On adenylyl-sulfate kinase from Klebsiella pneumoniae, an 86-residue minibinder covers a patch of loops and helices where a phenylalanine lies among several arginines and lysines. All structures and changes in binding described here come from computation, not measurement.

Target sequence: MAQHDENVVWHAHPVTQQQREQHHGHRGVVLWFTGLSGSGKSTVAGALEEALHERGVSTYLLDGDNVRHGLCSDLGFSDEDRKENIRRVGEVARLMVDAGLVVLTAFISPHRAERQMVRERLGEGRFIEVFVDTPLAICEARDPKGLYKKARAGELRNFTGIDSVYEAPEKAEIHLDGEQLVTNLVHQLLDLLQQSDIIRS

Starting binder: WEEFMASLSDSQQAAFRYLKQRILDEEGLDYDELMDLFANNKLSYQQISRFFRLVLEEAPNFSPKAREVLESQYDIEEDMWDQMFN

Predicted structure:
Amino acid sequence: MAQHDENVVWHAHPVTQQQREQHHGHRGVVLWFTGLSGSGKSTVAGALEEALHERGVSTYLLDGDNVRHGLCSDLGFSDEDRKENIRRVGEVARLMVDAGLVVLTAFISPHRAERQMVRERLGEGRFIEVFVDTPLAICEARDPKGLYKKARAGELRNFTGIDSVYEAPEKAEIHLDGEQLVTNLVHQLLDLLQQSDIIRS
Amino acid sequence: WEEFMASLSDSQQAAFRYLKQRILDEEGLDYDELMDLFANNKLSYQQISRFFRLVLEEAPNFSPKAREVLESQYDIEEDMWDQMFN
């Protein structure tokens, strides 16, 4: 690796990302799942992580619990804090990708600008947006946590998909039909990751 | 309690005192009211979590109805985080 000024922390480390990826046998990327509440994004992300793990892929799933209890425990519900939450998750994902991990995130992340910010931070080929496209009516019929029922009753406000906007991706790398069985979606995802040379068979 | 309150700004203290008093008065806040209270007073996950932990420790001394309200407020708070992260 080319050397530059010793006084700058950006000198090449003895172990490069490429060497870590060679060690792992796969590339590091973030699979940024997005979709409405009830779309199945968390279920698909979890099932995919399990399938990847069984194939020897080094993964990490960033979810709301492991984020809010530590990384973002100083943040609250303001618009500024919501944006900062996504920024921090993106920075952690970037470091994990540099470490050679396949990182999965399953946040609703309703705004294109926030997803774009993370995409730009990760760089070309390292951010894979996975849109779990489930129609609102289906998400609402599923209502796995009862939140849609509460939103329709007026017990929640600014609920995404009801009275707050969800900005679907325009050009996600992977577009999933969220009405398909989870096992079918996981097979589809594994095939796409293999075709992209991210993982091996 | 007093150490927790001393760590807060005046507006944050007022917000948590207000919520505790509503619970003791057997009158909770709905989702929108809690969201406004938490967001407008810049209450963090850590602060809100500690508030509920401390109030739950006092809950054996509450009326049965105030304990029901406390549970409802905690459940609404969990819905708020679920909506934010899911």

At the start, binder helices 3, 4 and 5 all touch target Phe77. Helix 3 also reaches target Arg157, helix 4 meets the loop around target Ser73, and helix 5 pairs acidic side chains with target Arg68, Lys145 and Lys150. Each variant is made from the current lead, the best design so far.

## Variant 1: A39V and E71R

In terms of predicted binding, A39V with E71R makes the binder inferior to the starting design. In helix 3, Ala39 touches only target Phe77, whereas valine also reaches Ser78, Asp79 and Arg82, but with the binder in a different pose. Position 71 in helix 5 makes no stable contact either way. Neither edit can be blamed alone, and both are dropped.

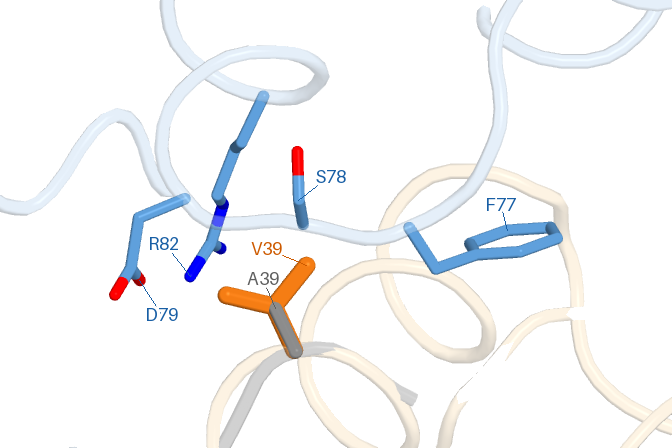
A39V near target Phe77, Ser78, Asp79 and Arg82, with the old binder overlaid on the new pose (old side chain gray, new orange, target blue). Dashes in these pictures mark polar contacts in a single prediction; some don't hold up in repeat predictions, and the text doesn't count them.

## Variant 2: S49T and E77M

Introduced into this binder, S49T and E77M are predicted to be neutral for binding. Neither position, in helices 4 and 5 respectively, holds the target before or after, which probably explains the tolerance. The starting design remains the lead.

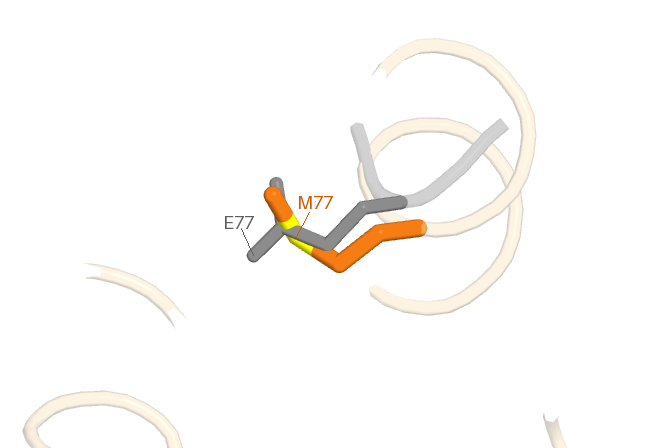
E77M on the binder, with no target residue near enough to draw.

## Variant 3: D36A and L43V

Against the target, the D36A/L43V form is expected to perform on a par with the current lead. Alanine removes the salt bridge from Asp36 in helix 3 to target Arg157, so that bridge appears dispensable. Binder loop residue 43 only grazes the target as either leucine or valine. Neither edit is kept.

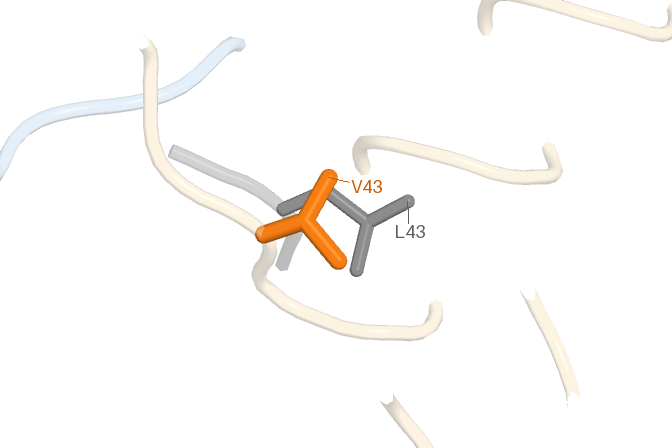
L43V, with no target residue within drawing range.

## Variant 4: M80V and N86I

In silico, M80V with N86I should sharply lower affinity. In the lead, Met80 of helix 5 rests against target Phe77, and the backbone of terminal Asn86 hydrogen-bonds to target Lys41. The variant cannot be placed reliably, so its contacts are unknown. Valine is shorter than methionine and less suited to helices, a possible cause, but either edit could be responsible.

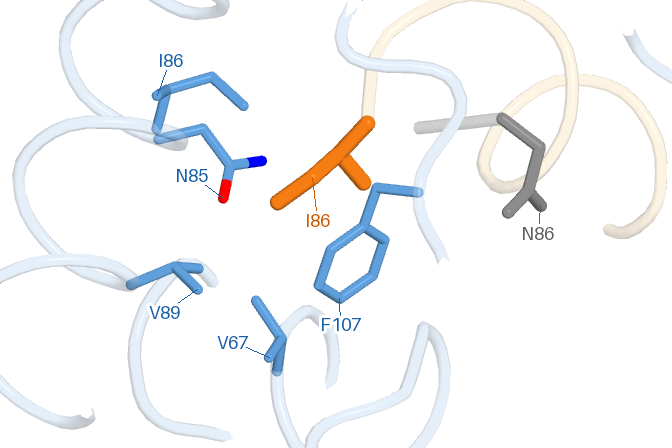
N86I near target Val67, Asn85, Ile86 and Phe107, with the old binder overlaid on the new pose.

## Variant 5: A39F and N86W

The prediction for A39F with N86W is affinity-neutral. Binder residue 39 shifts from target Phe77 to Ser78, while binder Trp86 exchanges the hydrogen bond to target Lys41 for packing against Asp63, Gly64 and Ala106. There seems to be room for both rings, but no net reward, and the lead stands.

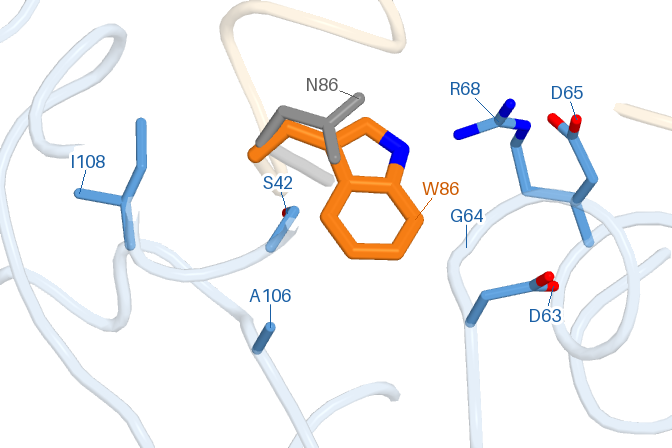
N86W among target residues including Asp63, Gly64 and Ala106.

## Variant 6: D32Y and Q83L

In modelled binding, D32Y with Q83L leaves the binder level with the current lead. In helix 3, Tyr32 gives up aspartate's salt bridge to target Arg157 but hydrogen-bonds to the backbone of Gly154 and Leu156. In helix 5, Leu83 replaces glutamine's hydrogen bond to target Asn158 with packing against Leu156. The trades may cancel, and neither is adopted.

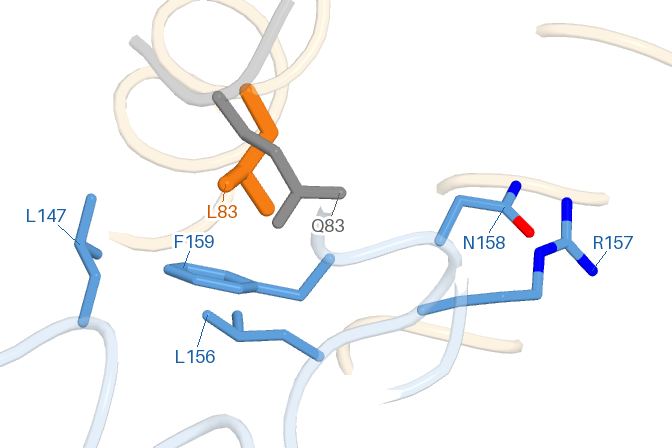
Q83L beside target Leu147, Leu156, Asn158 and Phe159.

## Variant 7: A39F and D79E

Introduced together, A39F and D79E are a predicted setback for binding. Asp79 in helix 5 touches target Leu147 and pairs with Lys150; glutamate does neither. The pose changes, with binder Phe39 now against target Phe77, Arg82 and Asn85. Since variant 5 tolerates A39F, suspicion falls on D79E, which preserves charge but alters reach.

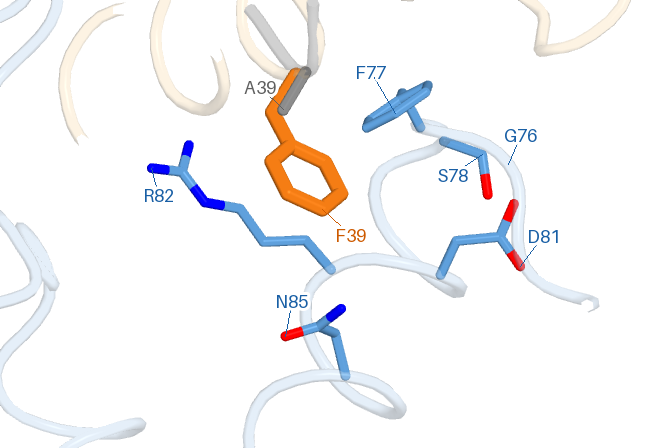
A39F near target Phe77, Arg82 and Asn85, with the old binder overlaid on the new pose.

## Variant 8: A39V and D75E

The A39V/D75E form is computed to perform far better than the current lead. Binder Val39 keeps alanine's contact with target Phe77 and adds Ser78. In helix 5, Asp75 has no lasting partner, but the longer glutamate reaches target Lys150 to form a salt bridge.

A39V also appears in the poorer variant 1, so its companion edit seems to matter, though the credit cannot be divided. Both edits are carried forward.

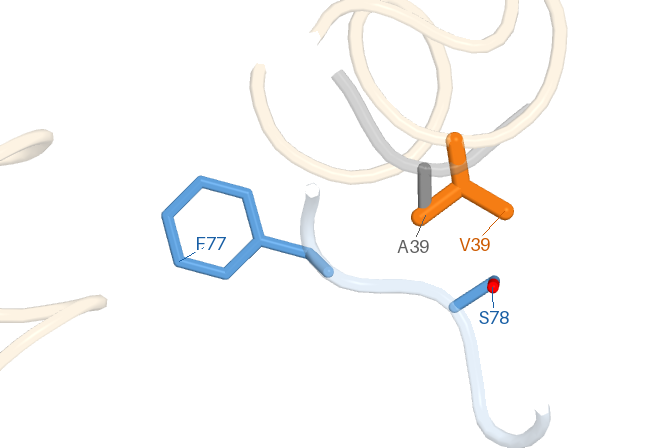
A39V beside target Phe77 and Ser78.

## Variant 9: Q46R and I76L

In silico, Q46R with I76L should raise affinity. In helix 4, Arg46 retains glutamine's packing and backbone pairing with target Ser73 and adds a further hydrogen bond to it. Leu76 in helix 5 brushes target Glu155 and Leu156, where isoleucine has no stable contact. Binder Tyr31 also gains a hydrogen bond to the backbone of target Arg157. These small additions may work together, and both edits join the lead.

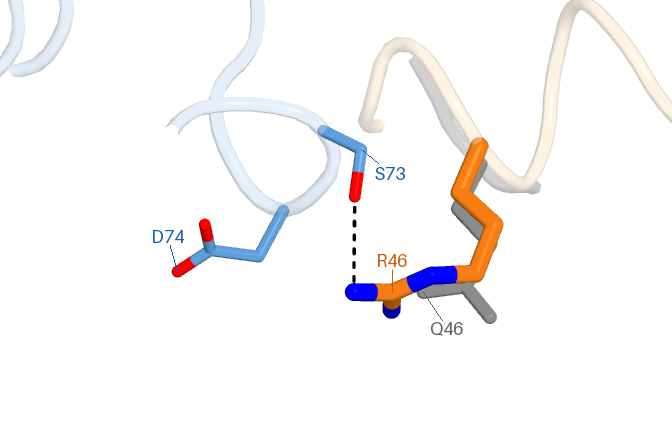
Q46R next to target Ser73 and Asp74.

## Variant 10: D32F and Q83W

The prediction for D32F with Q83W is strongly affinity-reducing. Binder Phe32 lies along target residues 154 to 157 but forfeits the salt bridge to Arg157. Binder Trp83 leaves target Phe159 for Phe77, Arg82 and Asn158, and the bridge from binder Glu75 to target Lys150 disappears. Variant 6 loses Asp32 without harm, so the added bulk disturbing other contacts is a likelier explanation than lost charge alone.

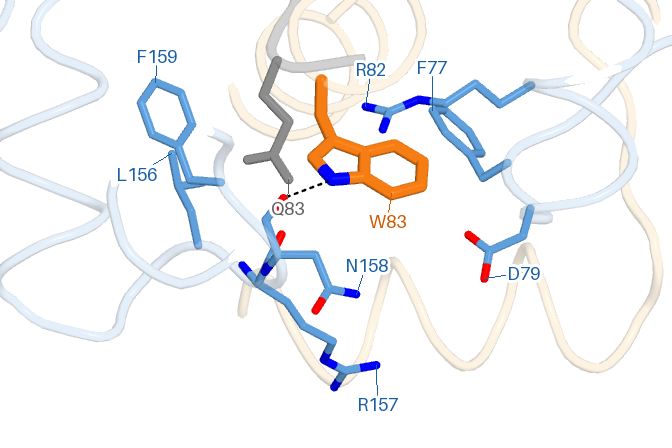
Q83W among target Phe77, Arg82, Arg157, Asn158 and Phe159.

## Variant 11: D36A and M84E

In terms of predicted binding, D36A with M84E makes the binder superior to the current lead. Met84 in helix 5 lies against target Phe77 and Arg82, whereas glutamate forms a salt bridge with that arginine. Binder residue 36 has no stable contact before or after. The new charge pair is a plausible contributor, although it is not tested alone. Both edits are kept.

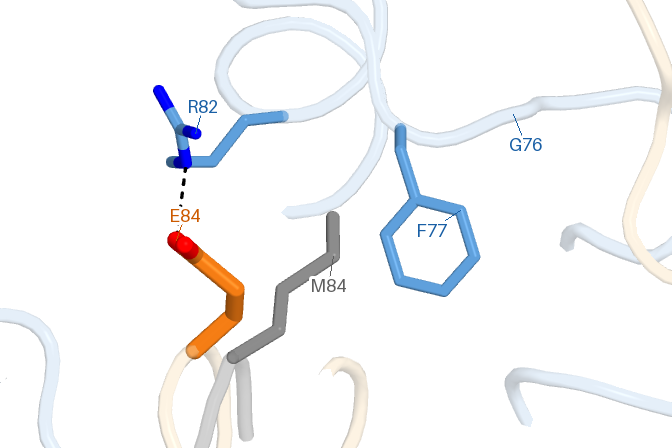
M84E beside target Gly76, Phe77 and Arg82.

## Variant 12: Q83I and E84Q

Introduced into this binder, Q83I and E84Q are a neutral change in computed binding. Binder Ile83 loses a hydrogen bond to the backbone of target Arg157 but nestles among Leu147, Leu156 and Phe159. Binder Gln84 still touches target Arg82 and hydrogen-bonds to the Phe77 backbone, perhaps offsetting the lost salt bridge. The lead is unchanged.

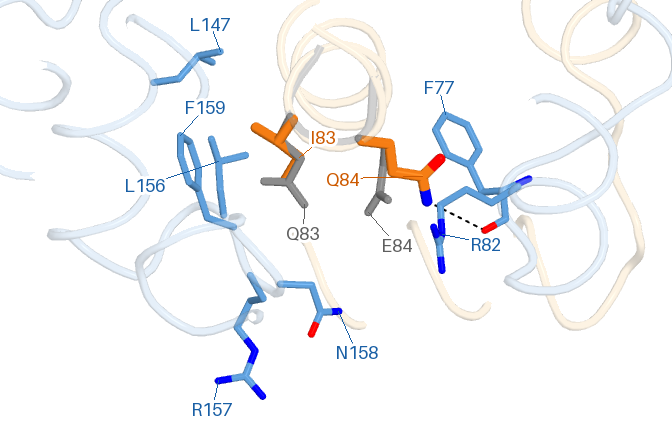
Q83I and E84Q with target Phe77, Arg82, Leu147, Leu156 and Phe159.

## Variant 13: L76I and M80V

Against the target, the L76I/M80V form is predicted to perform far worse than the current lead. Ile76 loses a glancing contact, and Val80 still touches target Phe77. However, binder Trp81 leaves that ring, and binder Phe85 loses its backbone pairing with target Ile108.

Earlier leads accommodate Ile76, while M80V also accompanies the steep drop in variant 4. This points to the branched valine, which may unsettle helix 5.

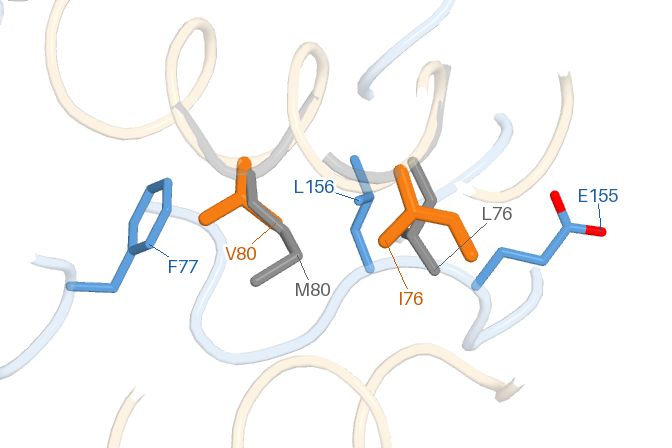
M80V and L76I near target Phe77, Glu155 and Leu156.

## Variant 14: S44N and I48S

In silico, S44N with I48S should lower affinity. In the binder's loop, Asn44 keeps serine's contact with target Asp74 and adds Leu75. In helix 4, small, polar Ser48 loses isoleucine's contact with target Phe77. Thinner hydrophobic cover around that ring is the likelier cause, and the pair is dropped.

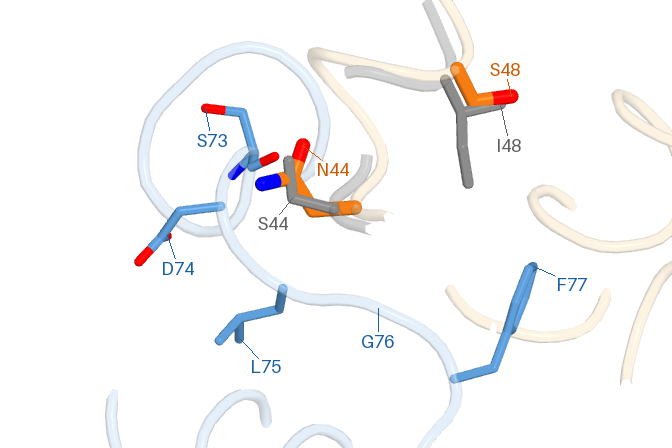
S44N and I48S along the target loop from Ser73 to Phe77.

## Variant 15: Y31V and D82Y

The computed verdict on Y31V with D82Y is affinity-neutral. In helix 3, Val31 touches target Glu155 and Leu156 but loses tyrosine's packing and hydrogen bond with Arg157. In helix 5, Tyr82 settles against target Lys145 and Leu147, which aspartate only skims. Gain may balance loss, and neither edit is retained.

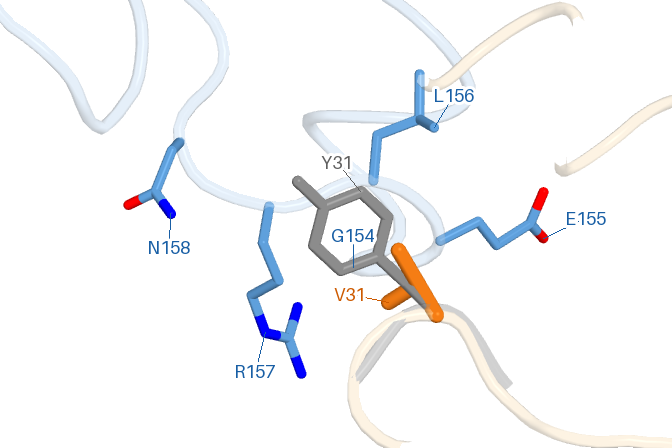
Y31V beside target Glu155, Leu156 and Arg157.

## Variant 16: R46Q and E84M

For modelled binding, R46Q with E84M leaves the binder on par with the current lead. Both restore starting residues: Gln46 loses the extra hydrogen bond to target Ser73, and Met84 trades its salt bridge for packing against target Phe77 and Arg82. This cautions against crediting variants 9 and 11 to those polar bonds alone; the contacts do not fully explain those gains. The lead keeps Arg46 and Glu84.

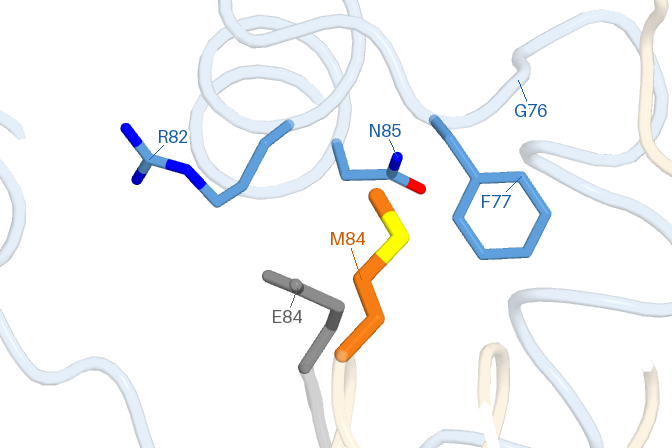
E84M near target Gly76, Phe77, Arg82 and Asn85.

## Variant 17: R53E and W81L

Introduced together, R53E and W81L are expected to be neutral for binding. Position 53 in helix 4 has no steady partner with either charge. In helix 5, Leu81 loses tryptophan's contact with target Gly64 but keeps Arg68 and Phe77, suggesting that a smaller hydrophobic side chain suffices. The lead stands.

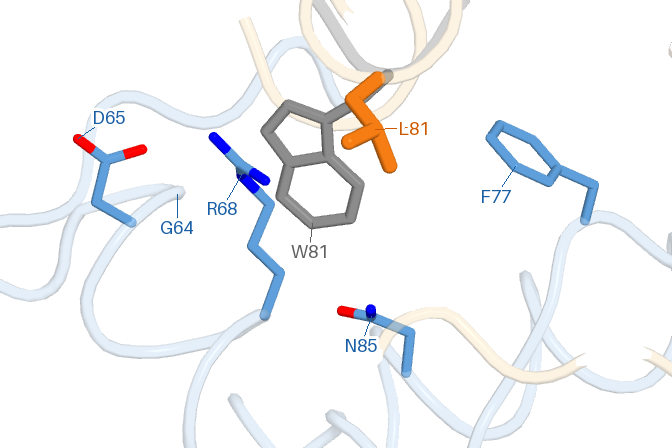
W81L beside target Gly64, Arg68 and Phe77.

## Variant 18: Y31E and E84M

The Y31E/E84M form is predicted to perform about as well as the current lead, which stays in place. Like tyrosine, binder Glu31 touches target Leu156 and Arg157 and bonds to the latter's backbone; it also hydrogen-bonds to Asn158. Binder Met84 again swaps the bridge to target Arg82 for contact with Phe77, so either chemistry appears workable.

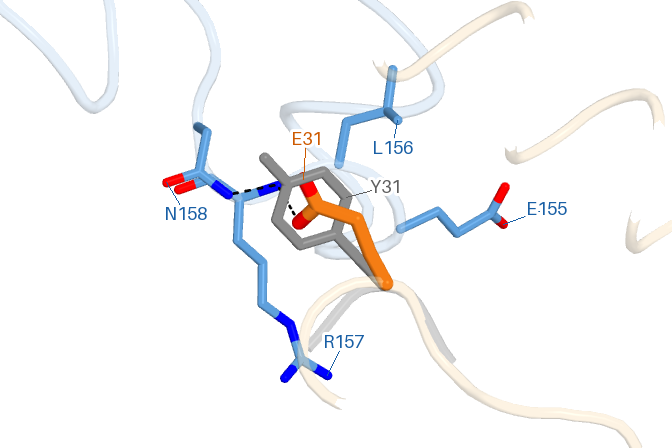
Y31E along target Glu155, Leu156, Arg157 and Asn158.

## Variant 19: Y45H and E75Y

In silico, Y45H with E75Y should not appreciably alter affinity. In helix 4, His45 preserves tyrosine's contacts with the target loop from Ser73 to Phe77 and adds a hydrogen bond to Arg68. Binder Tyr75 loses the salt bridge to target Lys150. Either histidine compensates, or that bridge matters less than variant 8 suggests. Neither edit is kept.

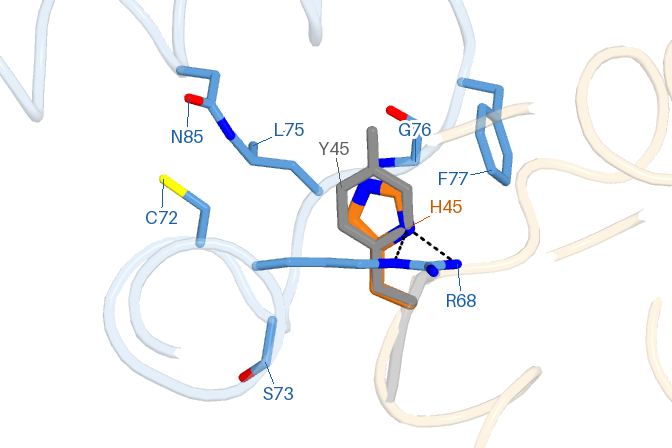
Y45H against target Arg68, Ser73, Leu75, Gly76 and Phe77.

## The resulting design

The best design is variant 11, which carries D36A, A39V, Q46R, D75E, I76L and M84E. Its interface is modelled with confidence, and it is predicted to bind far better than the start.

Final binder: WEEFMASLSDSQQAAFRYLKQRILDEEGLDYDELMALFVNNKLSYRQISRFFRLVLEEAPNFSPKAREVLESQYELEEDMWDQEFN

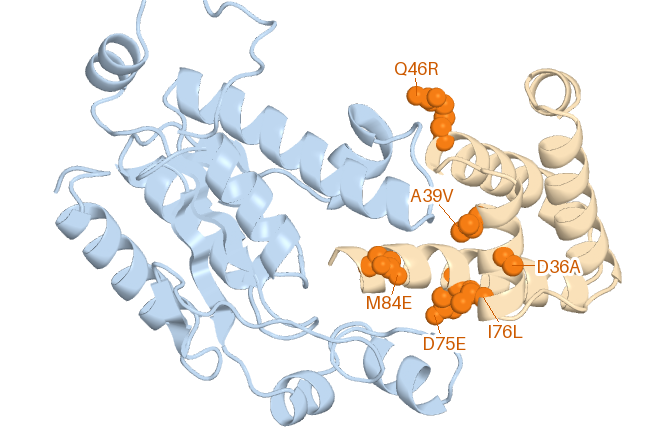
The final complex, with the target pale blue, the binder pale orange and side chains that differ from the start as orange spheres.

## What this target wants

The predictions favor a hydrophobic enclosure for target Phe77, built from binder Met35, Phe38, Val39, Tyr45, Ile48, Met80 and Trp81. Histidine also serves at 45 and leucine at 81. Backbone hydrogen bonds complete the fit, from binder residues 45 and 46 to the target's Ser73 loop and from binder Phe85 to target Ile108.

Around this core, they favor acidic side chains that reach the target's basic ones: binder Asp32 for Arg157, Glu75 and Asp79 for Lys150, and Glu77 and Glu78 for Arg68. Individual bridges can be traded, and binder position 84, near target Arg82, accepts glutamate, glutamine or methionine. Position 83 accepts glutamine, leucine or isoleucine beside target Phe159.

Although each inference rests on paired edits, the predictions argue against valine at 80, serine at 48, glutamate at 79, and phenylalanine at 32 combined with tryptophan at 83. They favor modest additions that preserve both the pose and the packing around target Phe77.